The starting design is a nanobody modelled against a DUF6876 domain-containing protein from Acaryochloris thomasi RCC1774. Its CDR3 loop lies across a target helix and a neighboring strand, while CDR2 and part of the framework cover the helix's far end and a nearby loop.

Target: MKPKELEQRLRQFQPSPTRHRHFTGLLYTDGILYIIEKLEIEWLVLAIATHQKGTSITASKELQQFQCWKFHNGSTPVLFCYRDRLNTSPEFGRQVRATAFPLPELELFVVEGCLMLPSEYEGS

Starting nanobody: QVQLVESGGGSVQAGGSLRLSCVASGDISSIDVMGWFRQAPGKEREGVAALIVEDGITYYADSVKGRFTVSLDNAKNTVYLQMNSLKPEDTALYYCAALTFYSTGNVGRGPWMYWGQGTQVTVSA

The predicted pose of the binder on its target:
Amino acid sequence: MKPKELEQRLRQFQPSPTRHRHFTGLLYTDGILYIIEKLEIEWLVLAIATHQKGTSITASKELQQFQCWKFHNGSTPVLFCYRDRLNTSPEFGRQVRATAFPLPELELFVVEGCLMLPSEYEGS
Amino acid sequence: QVQLVESGGGSVQAGGSLRLSCVASGDISSIDVMGWFRQAPGKEREGVAALIVEDGITYYADSVKGRFTVSLDNAKNTVYLQMNSLKPEDTALYYCAALTFYSTGNVGRGPWMYWGQGTQVTVSA
Repeated sequence: MKPKELEQRLRQFQPSPTRHRHFTGLLYTDGILYIIEKLEIEWLVLAIATHQKGTSITASKELQQFQCWKFHNGSTPVLFCYRDRLNTSPEFGRQVRATAFPLPELELFVVEGCLMLPSEYEGS
Repeated sequence: QVQLVESGGGSVQAGGSLRLSCVASGDISSIDVMGWFRQAPGKEREGVAALIVEDGITYYADSVKGRFTVSLDNAKNTVYLQMNSLKPEDTALYYCAALTFYSTGNVGRGPWMYWGQGTQVTVSA
């Protein structure tokens, strides 16, 4: 599947009450299940999941309600967490290394403990 | 690069115990999370346990909680999985995994997660 076709497919996912449970306890949507199966991104899900018990998140009601996670896959790949969709100042970030990720970037939300695609988020 | 080598697998009867070991070598300062995954024949690989290296926070799958314990020996760069009260459904190939983060741009290309070769655990009824 070409990158543009994948991006289009991801936009087709819609809000749904269905929740899957990661072994760490993080919930996730059908869209996330799809990209786990298609993109081999367990590392990204694990990274996001294991930060949920971190002090930056547990001390902030805003971050417990909404997080915007952005993975930028370029010459200096980075993973950022933002408190909102404006992406003005990351709450924290890590330089990462990705060898086989097919998209130039990926935006995901964690909403009240549930990891989802932007297309699955109802709070527009 | 990070290399992971598992050991400690074997056969036991239900109710028994095993301890798996995973020795990490190479660029171990980049490891942020150590984890154990398993894959039974005909099933997808699933997460079992994870440990955050910096602060020791641990995670366990519901199916193993209370029976398995993940721990780290920093002096030996070794993560352990103590498996107690083993059940036939715990039979699987167990993999050690390391999730790496880098705080600087001085590293070359490589995988985000590193995996060991796997060690077989077989639990008879």

Residues are numbered sequentially along each chain, without an antibody numbering scheme. Every structure and binding outcome here comes from computation, not experiment.

The binder's L99 and F101 settle among the target's W43, L46, A47 and V96, and its Y59 rests against the target's T24, T50 and K53. Each design below modifies the running best and is compared with it. Mutations are always in the binder.

The first design changes D to E at position 32 and Y to E at position 102. The pair is expected to help. E32 keeps the salt bridge to the target's R94, while E102 keeps a backbone hydrogen bond to Q95 and adds a salt bridge to R97. The binder's D27 also pairs with R97, so charge complementarity may contribute. Both mutations carry forward.

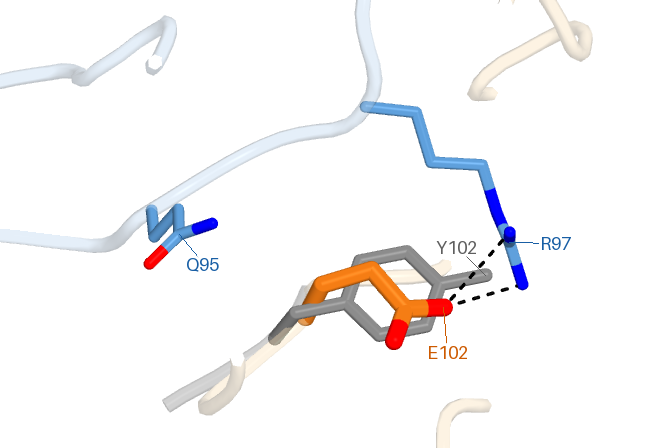
Y to E at position 102 near the target's Q95 and R97, with the old side chain gray, the new one orange and target residues blue. In every panel, a dashed line is a polar contact in that particular model; a bond that most other predictions lack is treated as absent in the text.

Changing W to P at position 112, in CDR3, is computed to be favorable. Tryptophan touches the target's W43, R97 and T99 and makes backbone-directed hydrogen bonds, whereas proline keeps only W43. Lost contacts hardly explain a gain, but a compact residue may let the loop settle better. P112 joins the running best.

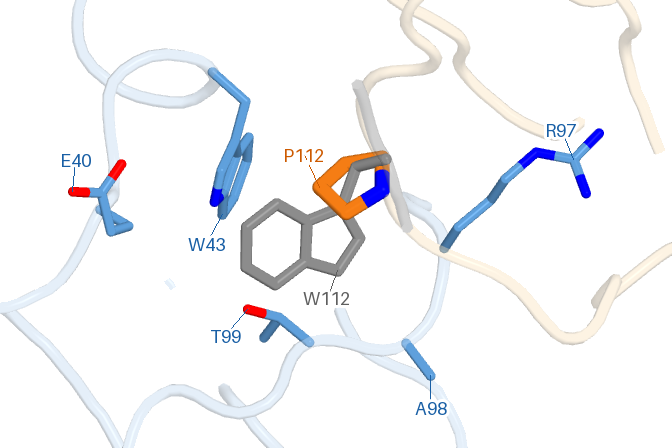
W to P at position 112 beside the target's W43, R97 and T99.

The next design combines I to A at position 52, Y to K at position 59 and V to I at position 107. It is predicted to be severely damaging. A52 loses the target's T50, and I107 only grazes Q95. K59 also gives up T50 and brings a positive charge near the target's K53. Lost packing and repulsion are both plausible causes.

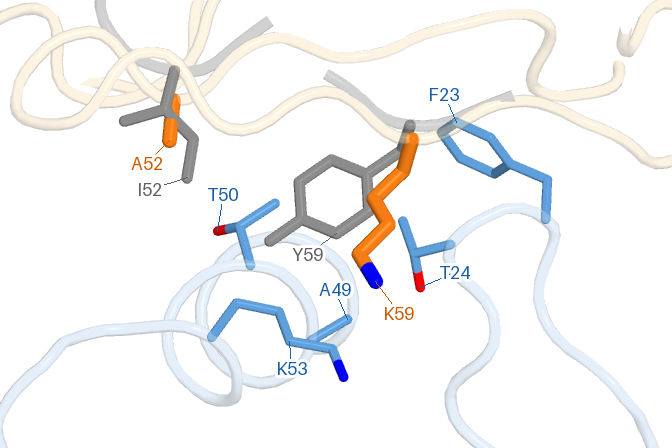
Y to K at position 59 and I to A at position 52, with the target's T24, T50 and K53.

L to G at position 99, together with F to L at position 101, is expected to hurt badly. The variant has no reliable binding pose. Glycine has no side chain to replace leucine against the target's W43, L46 and A47, which probably matters, though the smaller residue facing R94 and V96 could also contribute.

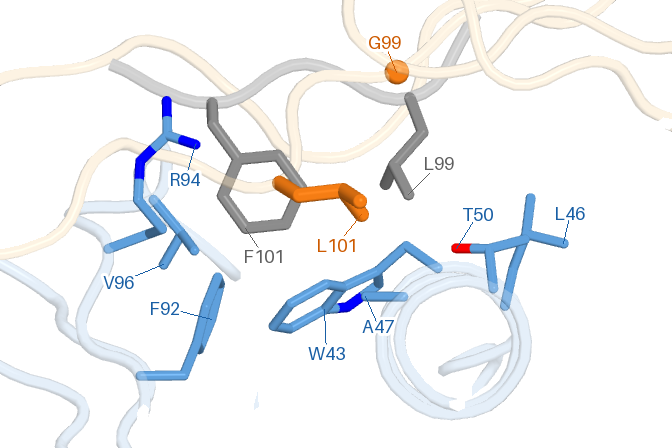
L to G at position 99 and F to L at position 101, overlaid on the earlier pose near the target's W43, L46, A47 and V96.

With I to L at position 52 and Y to D at position 114, the change is predicted to be advantageous. L52 shifts its packing from the target's T50 to H51, which the binder's E32 now hydrogen-bonds. D114 turns a glancing contact with the target's R97 into a salt bridge, as other binder residues release that arginine. Either mutation could be responsible, and both are kept.

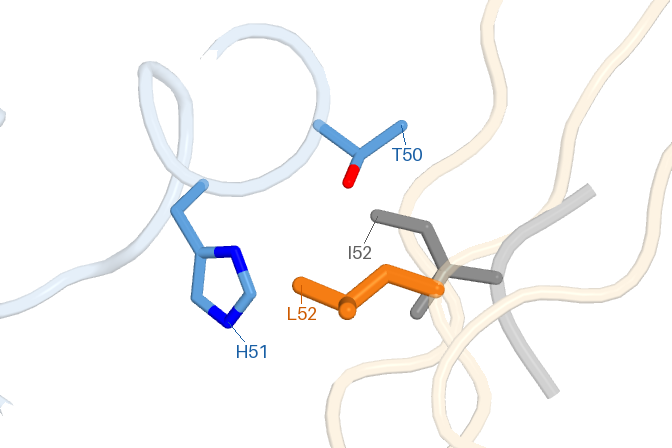
I to L at position 52 beside the target's T50 and H51.

N to H at position 106 and R to G at position 109 are computed to be neutral together. Position 106 has no stable contact in either form, and 109 only skims the target around A98. The running best is unchanged.

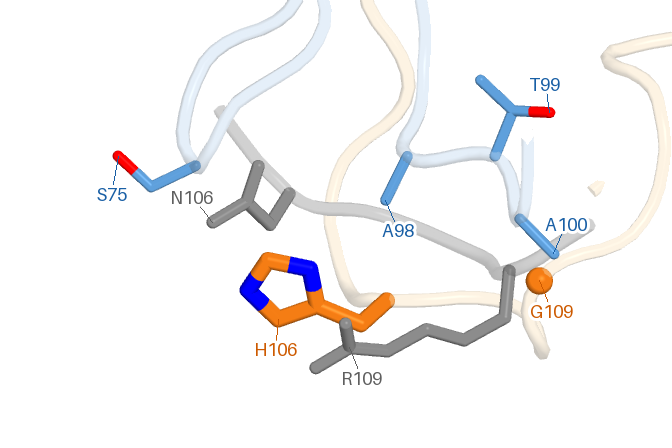
R to G at position 109 and N to H at position 106 near the target's A98 and T99, with the old binder overlaid on the new pose.

Swapping T to S at position 104 is predicted to be tolerated, without a gain. Both residues just brush the target's Q95, so the missing methyl group probably does little. T104 stays.

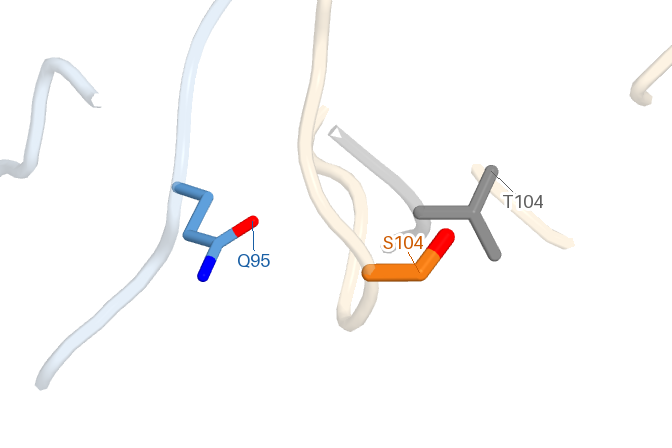
T to S at position 104 next to the target's Q95.

N to Y at position 106 is expected to make little difference. Even this large ring finds no lasting partner on the target, and the mutation is set aside.

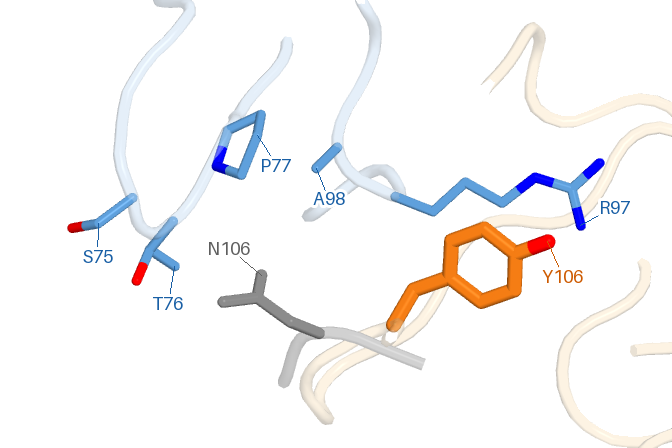
N to Y at position 106, with the target's S75, T76, P77 and R97.

Pairing Y to I at position 59 with L to K at position 99 is computed to be strongly unfavorable. No dependable pose emerges. Lysine would put a charge against the target's nonpolar W43, L46 and A47, while isoleucine removes the ring and hydroxyl that engage T50 and K53. Their effects cannot be separated.

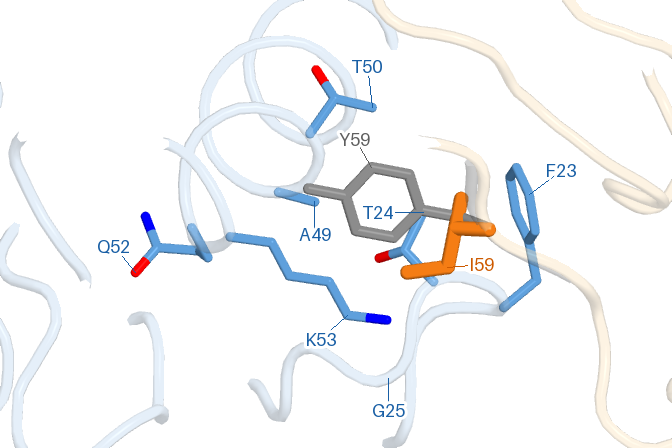
Y to I at position 59, overlaid on the earlier pose near the target's T24, T50 and K53.

Another design takes E to Y at position 102 and P to T at position 112. It is predicted to be tolerated but no better, so neither is kept. By now E102 has no salt bridge to lose, and tyrosine preserves its backbone hydrogen bond to the target's Q95. Threonine, compact like proline, still meets W43.

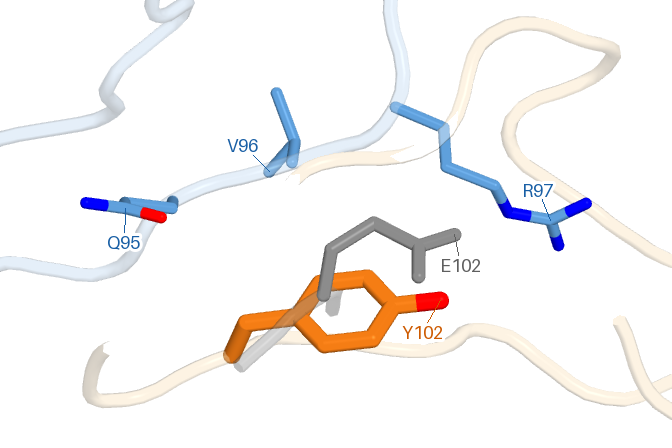
E to Y at position 102 alongside the target's Q95, V96 and R97.

L to P at position 99, with N to H at position 106, is expected to hurt. P99 retains the target's L46 but loses W43 and A47. H106 again makes no stable contact and appeared in a neutral design earlier, so position 99 is the likelier cause.

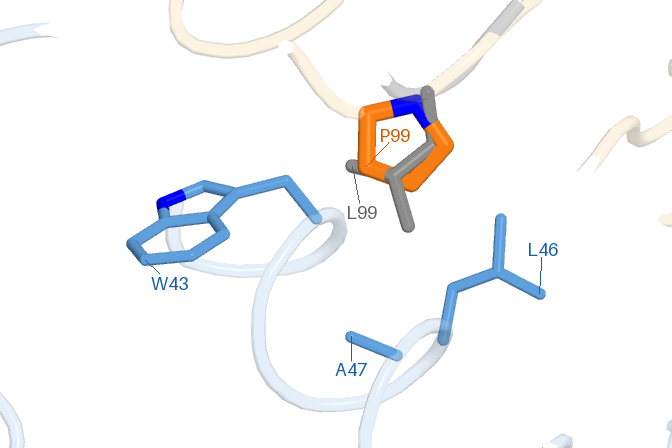
L to P at position 99 facing the target's W43, L46 and A47.

The combination of L to A at position 52 and P to K at position 112 is predicted to be highly damaging. Alanine loses the target's H51, as does the binder's E32, and lysine scarcely reaches W43. Packing thins at two separate sites, which may explain the large drop.

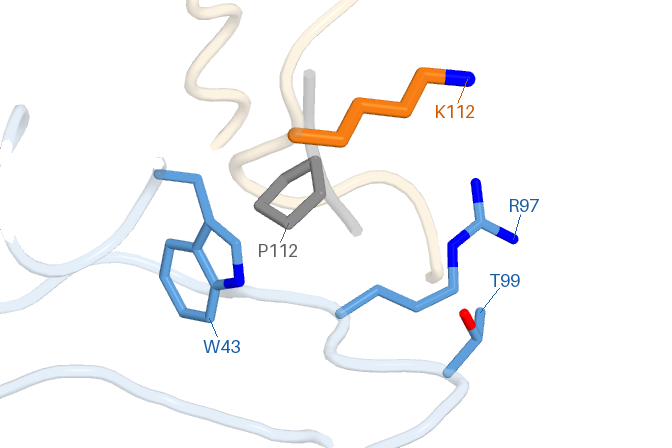
P to K at position 112 near the target's W43, R97 and T99.

Next come L to F at position 52, Y to Q at position 59 and G to N at position 105. The set is computed to be very unfavorable. The pose shifts, with F52 taking over the target's T24, T50 and K53, while Q59 retains only T24 and N105 has no stable partner. The binder's E32 loses H51, suggesting that the rearrangement has costs beyond the mutated sites.

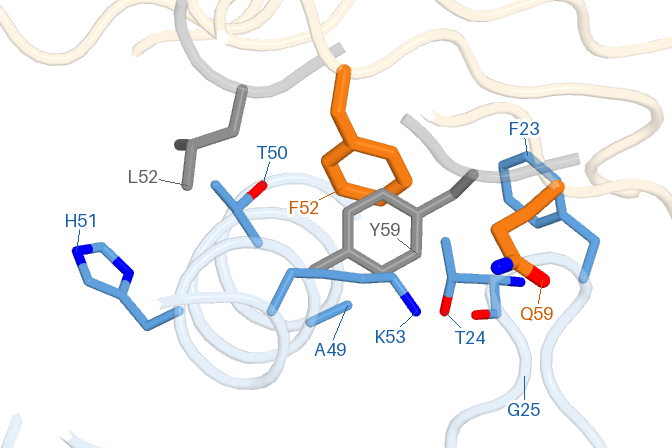
Y to Q at position 59 and L to F at position 52, with the target's T24, T50, H51 and K53.

D to E at position 55, Y to F at position 59 and E to Y at position 102 are together expected to help. The longer E55 reaches the target's G54 and T55, hydrogen-bonding to the latter. F59 keeps tyrosine's packing without its hydrogen bonds, and Y102 leans on the target's Q95. The new reach of E55 is a plausible source of the gain, though it is not tested alone. All three carry forward.

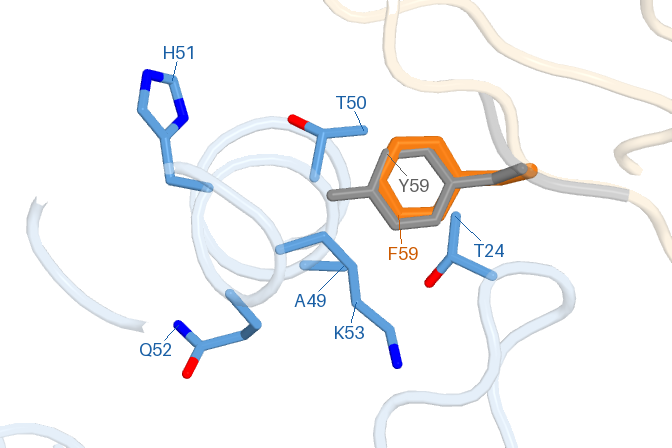
Y to F at position 59 against the target's T24, T50 and K53.

Changing F to L at both position 59 and position 101 is predicted to be tolerated, with no advantage, so both phenylalanines stay. L59 still covers the target's T24, T50 and K53. L101 keeps R94 and V96 but loses A47, L79 and F92. Its tolerance here points to G99 as the likelier problem in their earlier pairing.

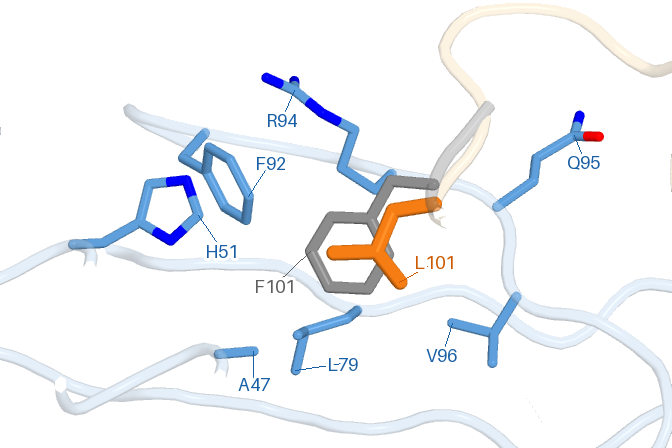
F to L at position 101 among the target's A47, L79, F92, R94 and V96.

The overall best design carries E32, L52, E55, F59, P112 and D114, with position 102 back at tyrosine. It has a confidently modelled interface and is predicted to bind far better than the start.

Final nanobody: QVQLVESGGGSVQAGGSLRLSCVASGDISSIEVMGWFRQAPGKEREGVAALLVEEGITFYADSVKGRFTVSLDNAKNTVYLQMNSLKPEDTALYYCAALTFYSTGNVGRGPPMDWGQGTQVTVSA

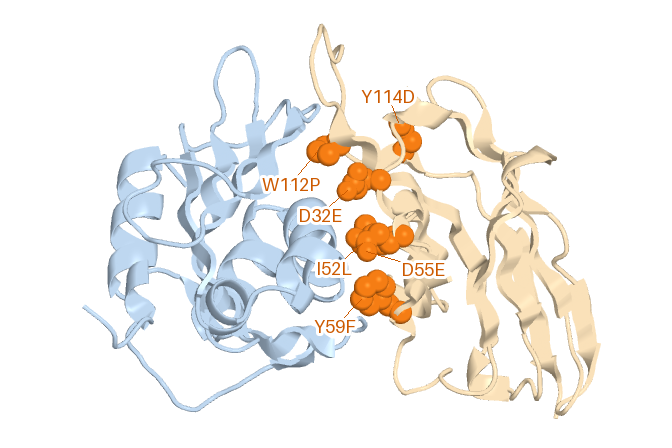
The whole final complex, with the target pale blue, the binder pale orange and side chains that differ from the start as orange spheres.

For this target, the predictions favor nonpolar packing along the helix, with acidic residues at the edges. Binder position 99 does best as leucine against the target's W43 and A47, with phenylalanine or leucine beside it at 101. Position 52 suits leucine or isoleucine near the target's T50 and H51, and 59 accepts tyrosine, phenylalanine or leucine across T24, T50 and K53. A compact proline or threonine at 112 fits against the target's W43.

Around that core, the favored design sets E32 against the target's H51, E55 against T55 and D114 against R97, while position 102 holds Q95 through its backbone. Changes at 104, 106 and 109 offer little. The predictions argue against glycine, proline or lysine at 99, alanine or phenylalanine at 52, lysine or glutamine at 59, and lysine at 112, although each was tested only alongside other mutations.